Mutations in a minibinder against a streptococcal DUF1934 protein

The binder covers a surface of strands and connecting loops on the DUF1934 domain-containing protein of Streptococcus halichoeri. The strands present phenylalanines and isoleucines alongside polar and acidic residues, while one loop offers a neighboring proline and leucine.

Target sequence: MKLQLRNRIQIGQETEEIVEAYSCQLTQKGAYWYMTYKNAEDETVLIKCNASEMIMTRYTSPKTVMRFGKNQTWPYTIATPLGLQTFETVTHTYQWSAETKCLSICYDLKQAASDTLFASYHLQLLLVDD

The starting design is a helical minibinder of 75 residues: MRKKKRAELQFVKRHIRQNVYIYKTEGKEAGKEFQKDMFKSAPREKQEFFFEAQLYFGNPEQKEVIEIFYNIFIN

Predicted complex (target, then binder):
């Protein structure tokens, strides 16, 4: 199975798009769907989602976790040249379809201390049969 | 090592874009606060390194704005 990721990133008035495709294992346990793949950096990624939320774990050292759900705000800590920096993900829209195996998420990344916008994202995931 | 450098490069470039945008649309004090918020937990040597990376990667228009904040925070 193939996972297609498309992430449209808006910073100020500029937009960039990152398109990736990976071989992916897809399983279902109860109400949750699990997607497992190796990214371009050879890191294992686990995506866990249902109709209302998604959790993405990248198995870095230490692991990196992002969480999404309609109108939810979650902390997101990343390593930067300035050290570890904590941001917030603010999810505006969230849609998962088990029928089409498509996930669409619109969210903002904000600086946690000042609530200042850093970037806006439209993340799309599509699972396609080989 | 290459993974860390690539992610750090992307972060620096995105920070430049947003800081310059805030400076142009909201003014110098807003741009200063945006930069300051990011630096609160970082030691001086990392702040200097981050500005040097921004000056290295910035286009001429971006560099003019970066130099304003370099002088405020470093000098």
């Amino acid at each position: 199975m193939k996972l297609q990721l498309r992430n449209r990133i808006q910073i100020g008035q500029e937009t960039e798009e990152i398109v990736e495709a990976y071989s992916c294992q897809l399983t279902q346990k109860g109400a949750y769907w699990y997607m497992t793949y190796k990214n371009a950096e050879d890191e294992t990624v686990l995506i866990k989602c249902n109709a209302s939320e998604m959790i993405m774990t990248r198995y870095t050292s230490p692991k990196t976790v992002m969480r999404f759900g309609k109108n939810q705000t979650w902390p997101y800590t990343i390593a930067t040249p300035l050290g570890l920096q904590t941001f917030e993900t603010v999810t505006h829209t969230y849609q998962w379809s088990a029928e089409t195996k498509c996930l669409s998420i619109c969210y903002d990344l904000k600086q946690a201390a000042s609530d200042t916008l850093f970037a806006s994202y439209h993340l799309q995931l599509l699972l396609v049969d080989d | 090592m290459r993974k860390k450098k690539r992610a750090e490069l992307q972060f620096v470039k995105r920070h430049i874009r947003q800081n310059v945008y805030i400076y142009k649309t909201e003014g110098k004090e807003a741009g200063k606060e945006f930069q300051k918020d990011m630096f609160k937990s970082a030691p001086r040597e990392k702040q200097e390194f981050f500005f040097e990376a921004q000056l290295y990667f910035g286009n001429p228009e971006q560099k003019e704005v970066i130099e304003i904040f370099y002088n405020i925070f470093i000098n």

All structures here are predicted, and every verdict on binding is computed from their interfaces rather than measured. Each design mutates the binder and is compared with the baseline, the best design up to that point.

1. F11->V changes a helix 1 residue that packs against target I78, T80, F87 and F118. The mutation is predicted to impair binding severely, and the baseline stands. No reliable binding pose emerges, probably because valine is too short to span the hydrophobic patch covered by the ring.

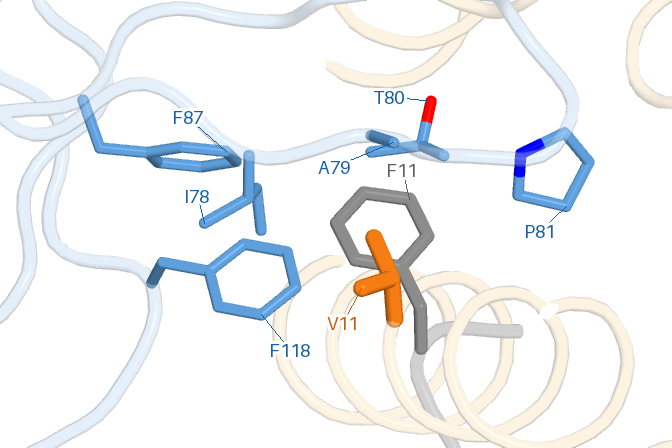
F11->V overlaid on the baseline pose near target I78, T80, F87 and F118, with the old side chain gray, the new one orange and target residues blue. Throughout, dashed lines are the polar contacts of just the one model drawn; the text goes by what most predictions agree on, which may be fewer bonds.

2. Y21->S replaces a helix 1 tyrosine that rests on target G12 and Q13. Predicted binding is greatly impaired, so tyrosine stays. The binder cannot be placed with confidence. Glycine leaves backbone exposed for a flat ring to cover, and serine presumably offers too little surface.

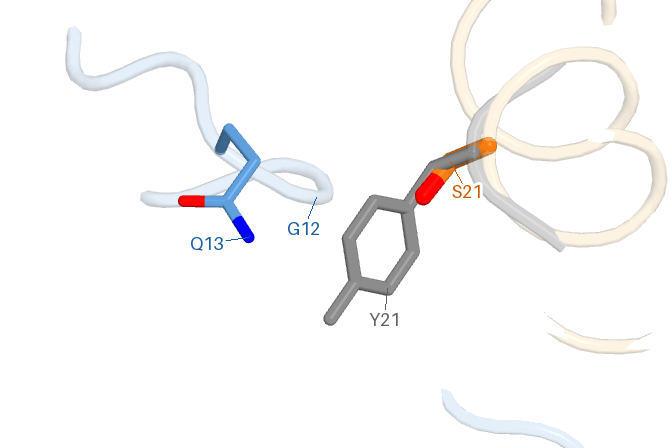
Y21->S beside target G12 and Q13.

3. Y21->E puts an acid in place of the same ring over target G12 and Q13. This too is predicted to impair binding sharply and is set aside. The pose is again uncertain, suggesting that a longer polar side chain is no substitute for an aromatic face.

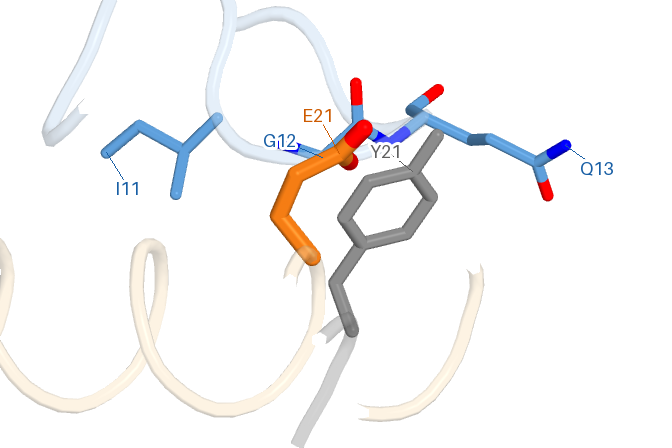
Y21->E overlaid on the baseline pose near target I11, G12 and Q13.

4. F34->L alters a helix 2 residue that touches target Q111, T116 and F118. A large impairment of binding is predicted, and phenylalanine is retained. The design has no dependable pose. Leucine remains hydrophobic, so the ring's reach and shape appear to matter.

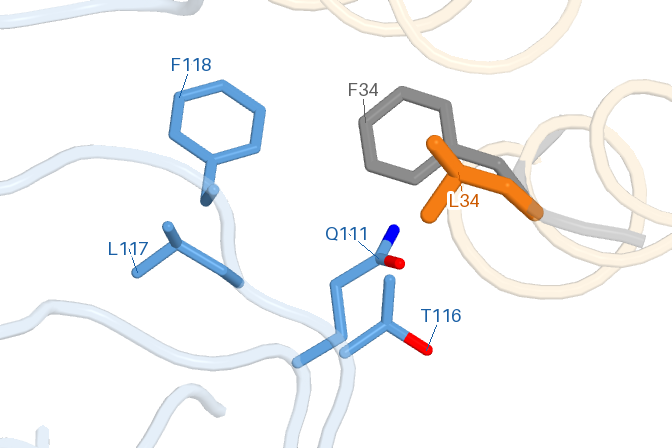
F34->L overlaid on the baseline pose near target Q111, T116 and F118.

5. F11->T revisits the ring lying against target I78, T80, F87 and F118. It is predicted to impair binding heavily and is dropped. As with valine, no convincing complex forms. Both replacements are small and branched, which points to lost bulk as the shared problem.

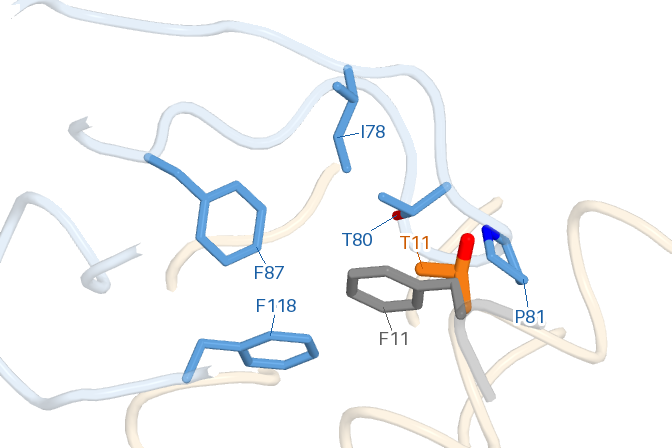
F11->T overlaid on the baseline pose near target I78, T80, F87 and F118.

6. F39->W enlarges a helix 2 side chain that meets target L82. Binding is predicted to be strongly impaired, leaving the baseline unchanged. The binder's placement becomes uncertain, perhaps because the indole is too large for the space beside this target loop.

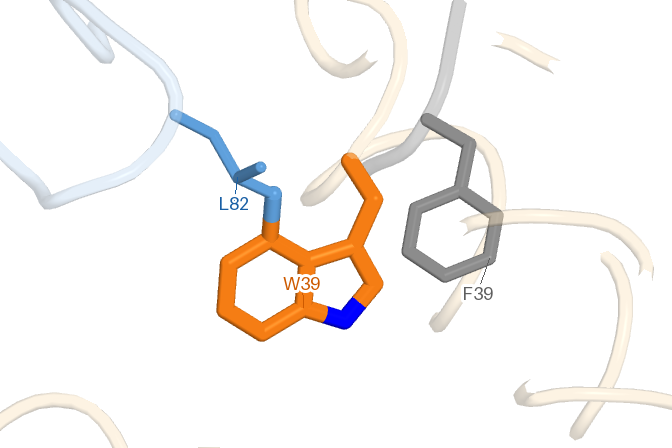
F39->W beside target L82.

7. R6->H exchanges a helix 1 arginine that forms a salt bridge with target E41. Predicted binding is essentially unchanged, and the baseline keeps arginine. Histidine makes no consistent target contact, so the salt bridge seems dispensable in this design.

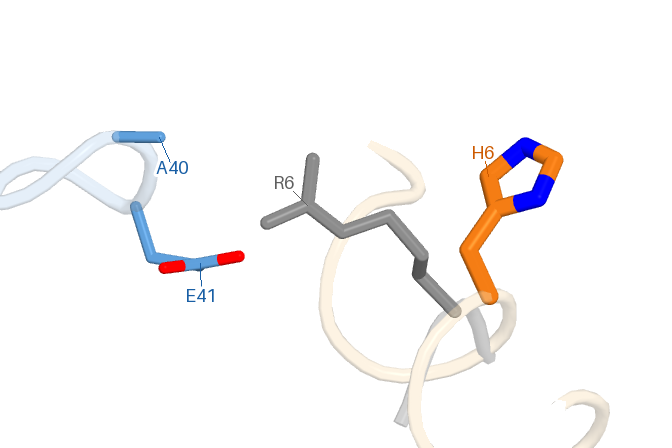
R6->H near target A40 and E41.

8. R14->T shortens a helix 1 residue that touches target I11 and F118 and pairs with target E16. The mutation is predicted to improve binding and enters the baseline. Threonine keeps only the F118 contact, but binder Q10 now reaches target E16 and I18, and binder E8 meets target T80. Some contacts with target G12, Q13 and E14 disappear. The smaller side chain may let the helix settle more favorably against the strands.

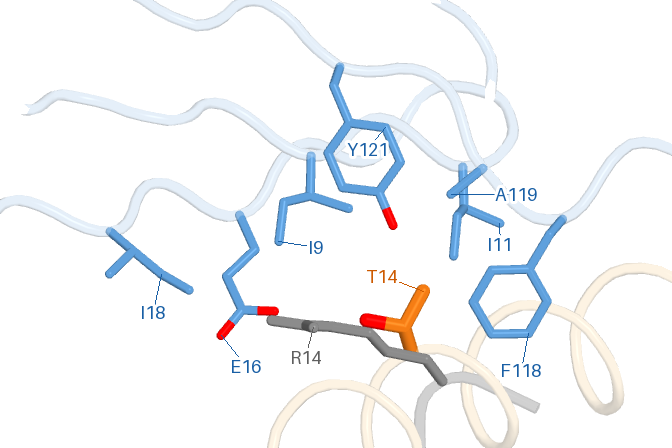
R14->T among target I11, E16, I18 and F118.

9. F39->I substitutes a branched aliphatic side chain for the ring against target L82. An improvement in binding is predicted, and the mutation is carried forward with R14->T. Isoleucine still touches L82. Binder F34 gains a backbone hydrogen bond to target Q111, although contacts with target E16, S114 and T116 are lost elsewhere. Taken with the tryptophan result, this suggests that a compact hydrophobe fits the site better.

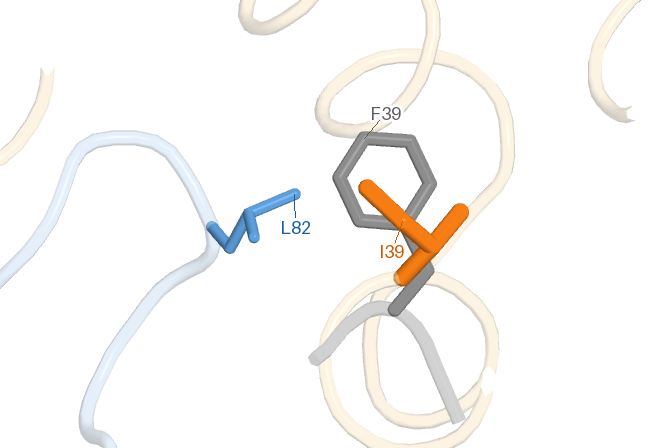
F39->I beside target L82.

10. Q18->L changes a helix 1 glutamine that contacts target I11 and F118 and hydrogen bonds to the backbone of target L117. It is predicted to impair binding drastically, so glutamine remains. No trustworthy pose is found. Leucine is similar in size but lacks the amide, implicating the hydrogen bond.

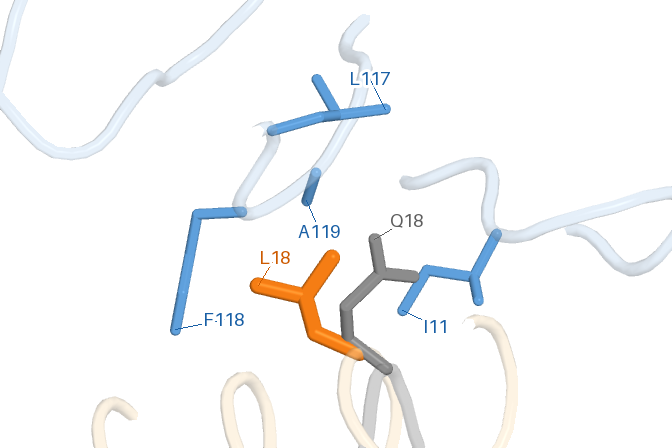
Q18->L overlaid on the baseline pose near target I11, L117 and F118.

11. F50->Y adds a hydroxyl to a helix 3 ring that sits against target P81 and L82. Predicted binding is severely impaired, and the mutation is discarded. Tyrosine holds no stable target contact, and binder F49 also leaves target P81. The hydroxyl may be hard to accommodate at this nonpolar junction.

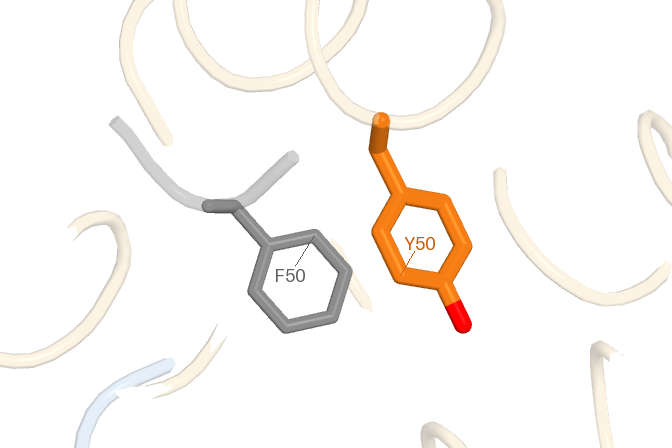
F50->Y, with the baseline binder overlaid on the new pose and no target residue near enough to show.

12. R6->A trims an arginine that, in the current baseline, pairs with target E20 and E41 and also leans on E41. The change is predicted to impair binding greatly and is not kept. Alanine still touches E41 and hydrogen bonds to it through the binder backbone, but the salt bridges vanish, as does the contact of binder K3 with E41. Since histidine gives up a salt bridge without penalty in the starting design, the contacts do not fully explain this result.

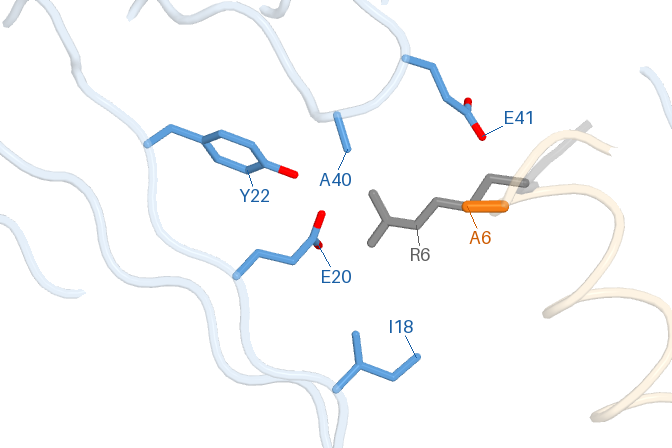
R6->A near target E20, A40 and E41.

13. R17->K swaps a helix 1 arginine that touches target I11, hydrogen bonds to the backbone of target E14 and forms a salt bridge with target E16. Binding is predicted to be impaired, and arginine stays. Lysine preserves only the salt bridge, suggesting that the broad guanidinium group supplies packing and hydrogen bonding that charge alone cannot.

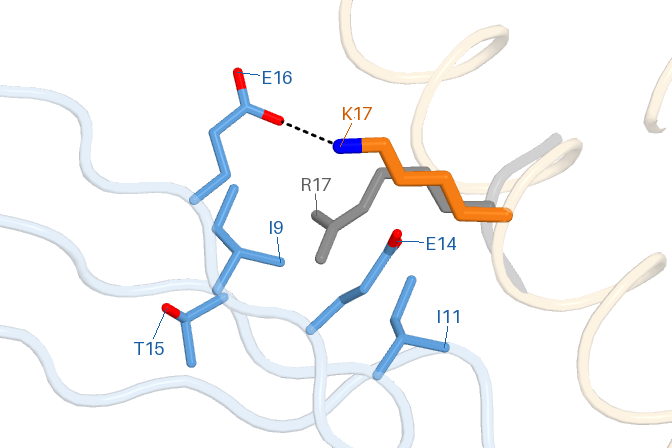
R17->K near target I11, E14 and E16.

14. K4->L replaces a loop lysine that only grazes target E41 and E43. The mutation is predicted to improve binding, and this design becomes the baseline. Leucine packs against target P81, while binder F34 and M38 gain contacts with target T116 and F87, respectively. The added packing plausibly outweighs the loss of the salt bridge between binder R6 and target E41.

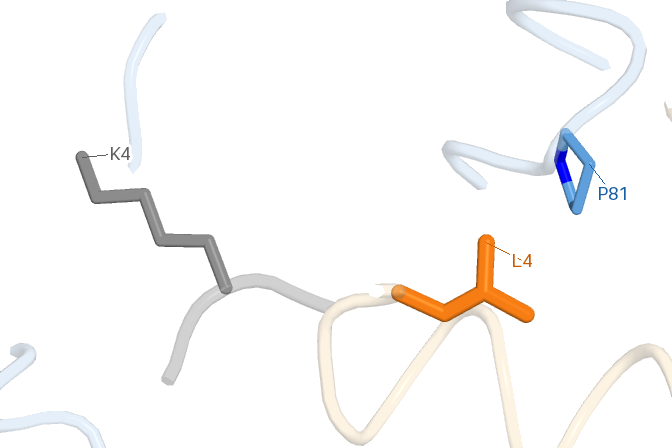
K4->L beside target P81, with the earlier binder overlaid on the new pose.

15. Q18->W puts an indole where glutamine meets target I11, F118 and the L117 backbone. Predicted binding is sharply impaired, and the baseline holds. Tryptophan touches target I11, G12 and F118 and hydrogen bonds to the backbone of F118 instead of L117, while binder H15 loses its contact with F118. As with leucine, the missing L117 bond may be responsible, here perhaps compounded by crowding.

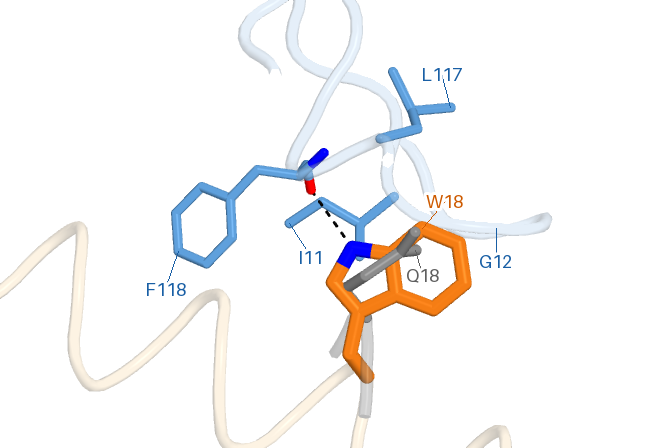
Q18->W among target I11, G12, L117 and F118.

16. R6->V changes an arginine that now rests on target E41 and hydrogen bonds to it through the binder backbone. Binding is predicted to stay about the same, so the baseline is retained. Valine preserves both interactions, which apparently do not require arginine. Elsewhere, binder M38 shifts from target F87, Q111 and F118 to target L82 and Q85.

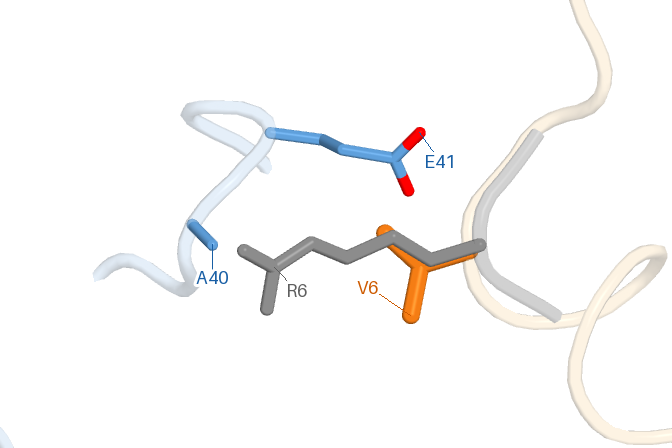
R6->V near target A40 and E41.

The best of the series is design 14, carrying K4->L/R14->T/F39->I, which together are predicted to improve binding greatly over the start. Its interface is modelled with confidence.

Final sequence: MRKLKRAELQFVKTHIRQNVYIYKTEGKEAGKEFQKDMIKSAPREKQEFFFEAQLYFGNPEQKEVIEIFYNIFIN

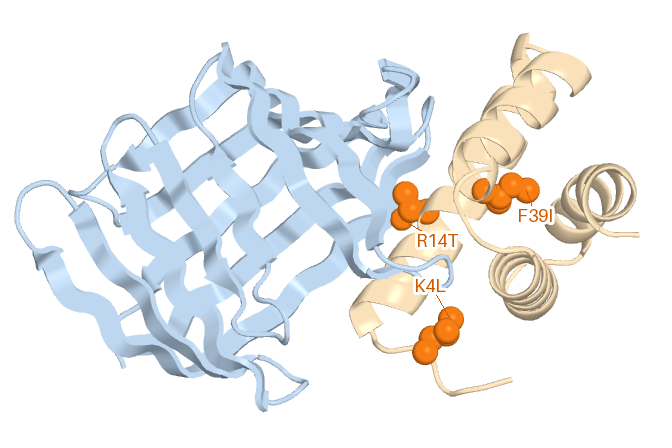
The final complex, with the target pale blue, the binder pale orange and the side chains of K4->L/R14->T/F39->I as orange spheres.

The predictions favor a binder that covers two hydrophobic areas of this target. Around target F118, they call for phenylalanine at binder positions 11 and 34, with threonine preferred to arginine at 14. Around target P81 and L82, they favor leucine at binder position 4, isoleucine at 39 and phenylalanine at 50. Helix 1 adds more specific contacts: glutamine at 18 for the target L117 backbone, arginine at 17 for target E14 and E16, and tyrosine at 21 over target G12.

The changes to avoid in the binder are replacing the rings at 11, 21 or 34 with smaller side chains, placing tryptophan at 39, adding a hydroxyl at 50, and giving up the amide at 18 or the guanidinium at 17. Position 6 tolerates histidine or valine but not alanine, each on a different baseline. Overall, the predictions appear to reward well-fitted nonpolar side chains and particular hydrogen bonds to the target backbone more than salt bridges.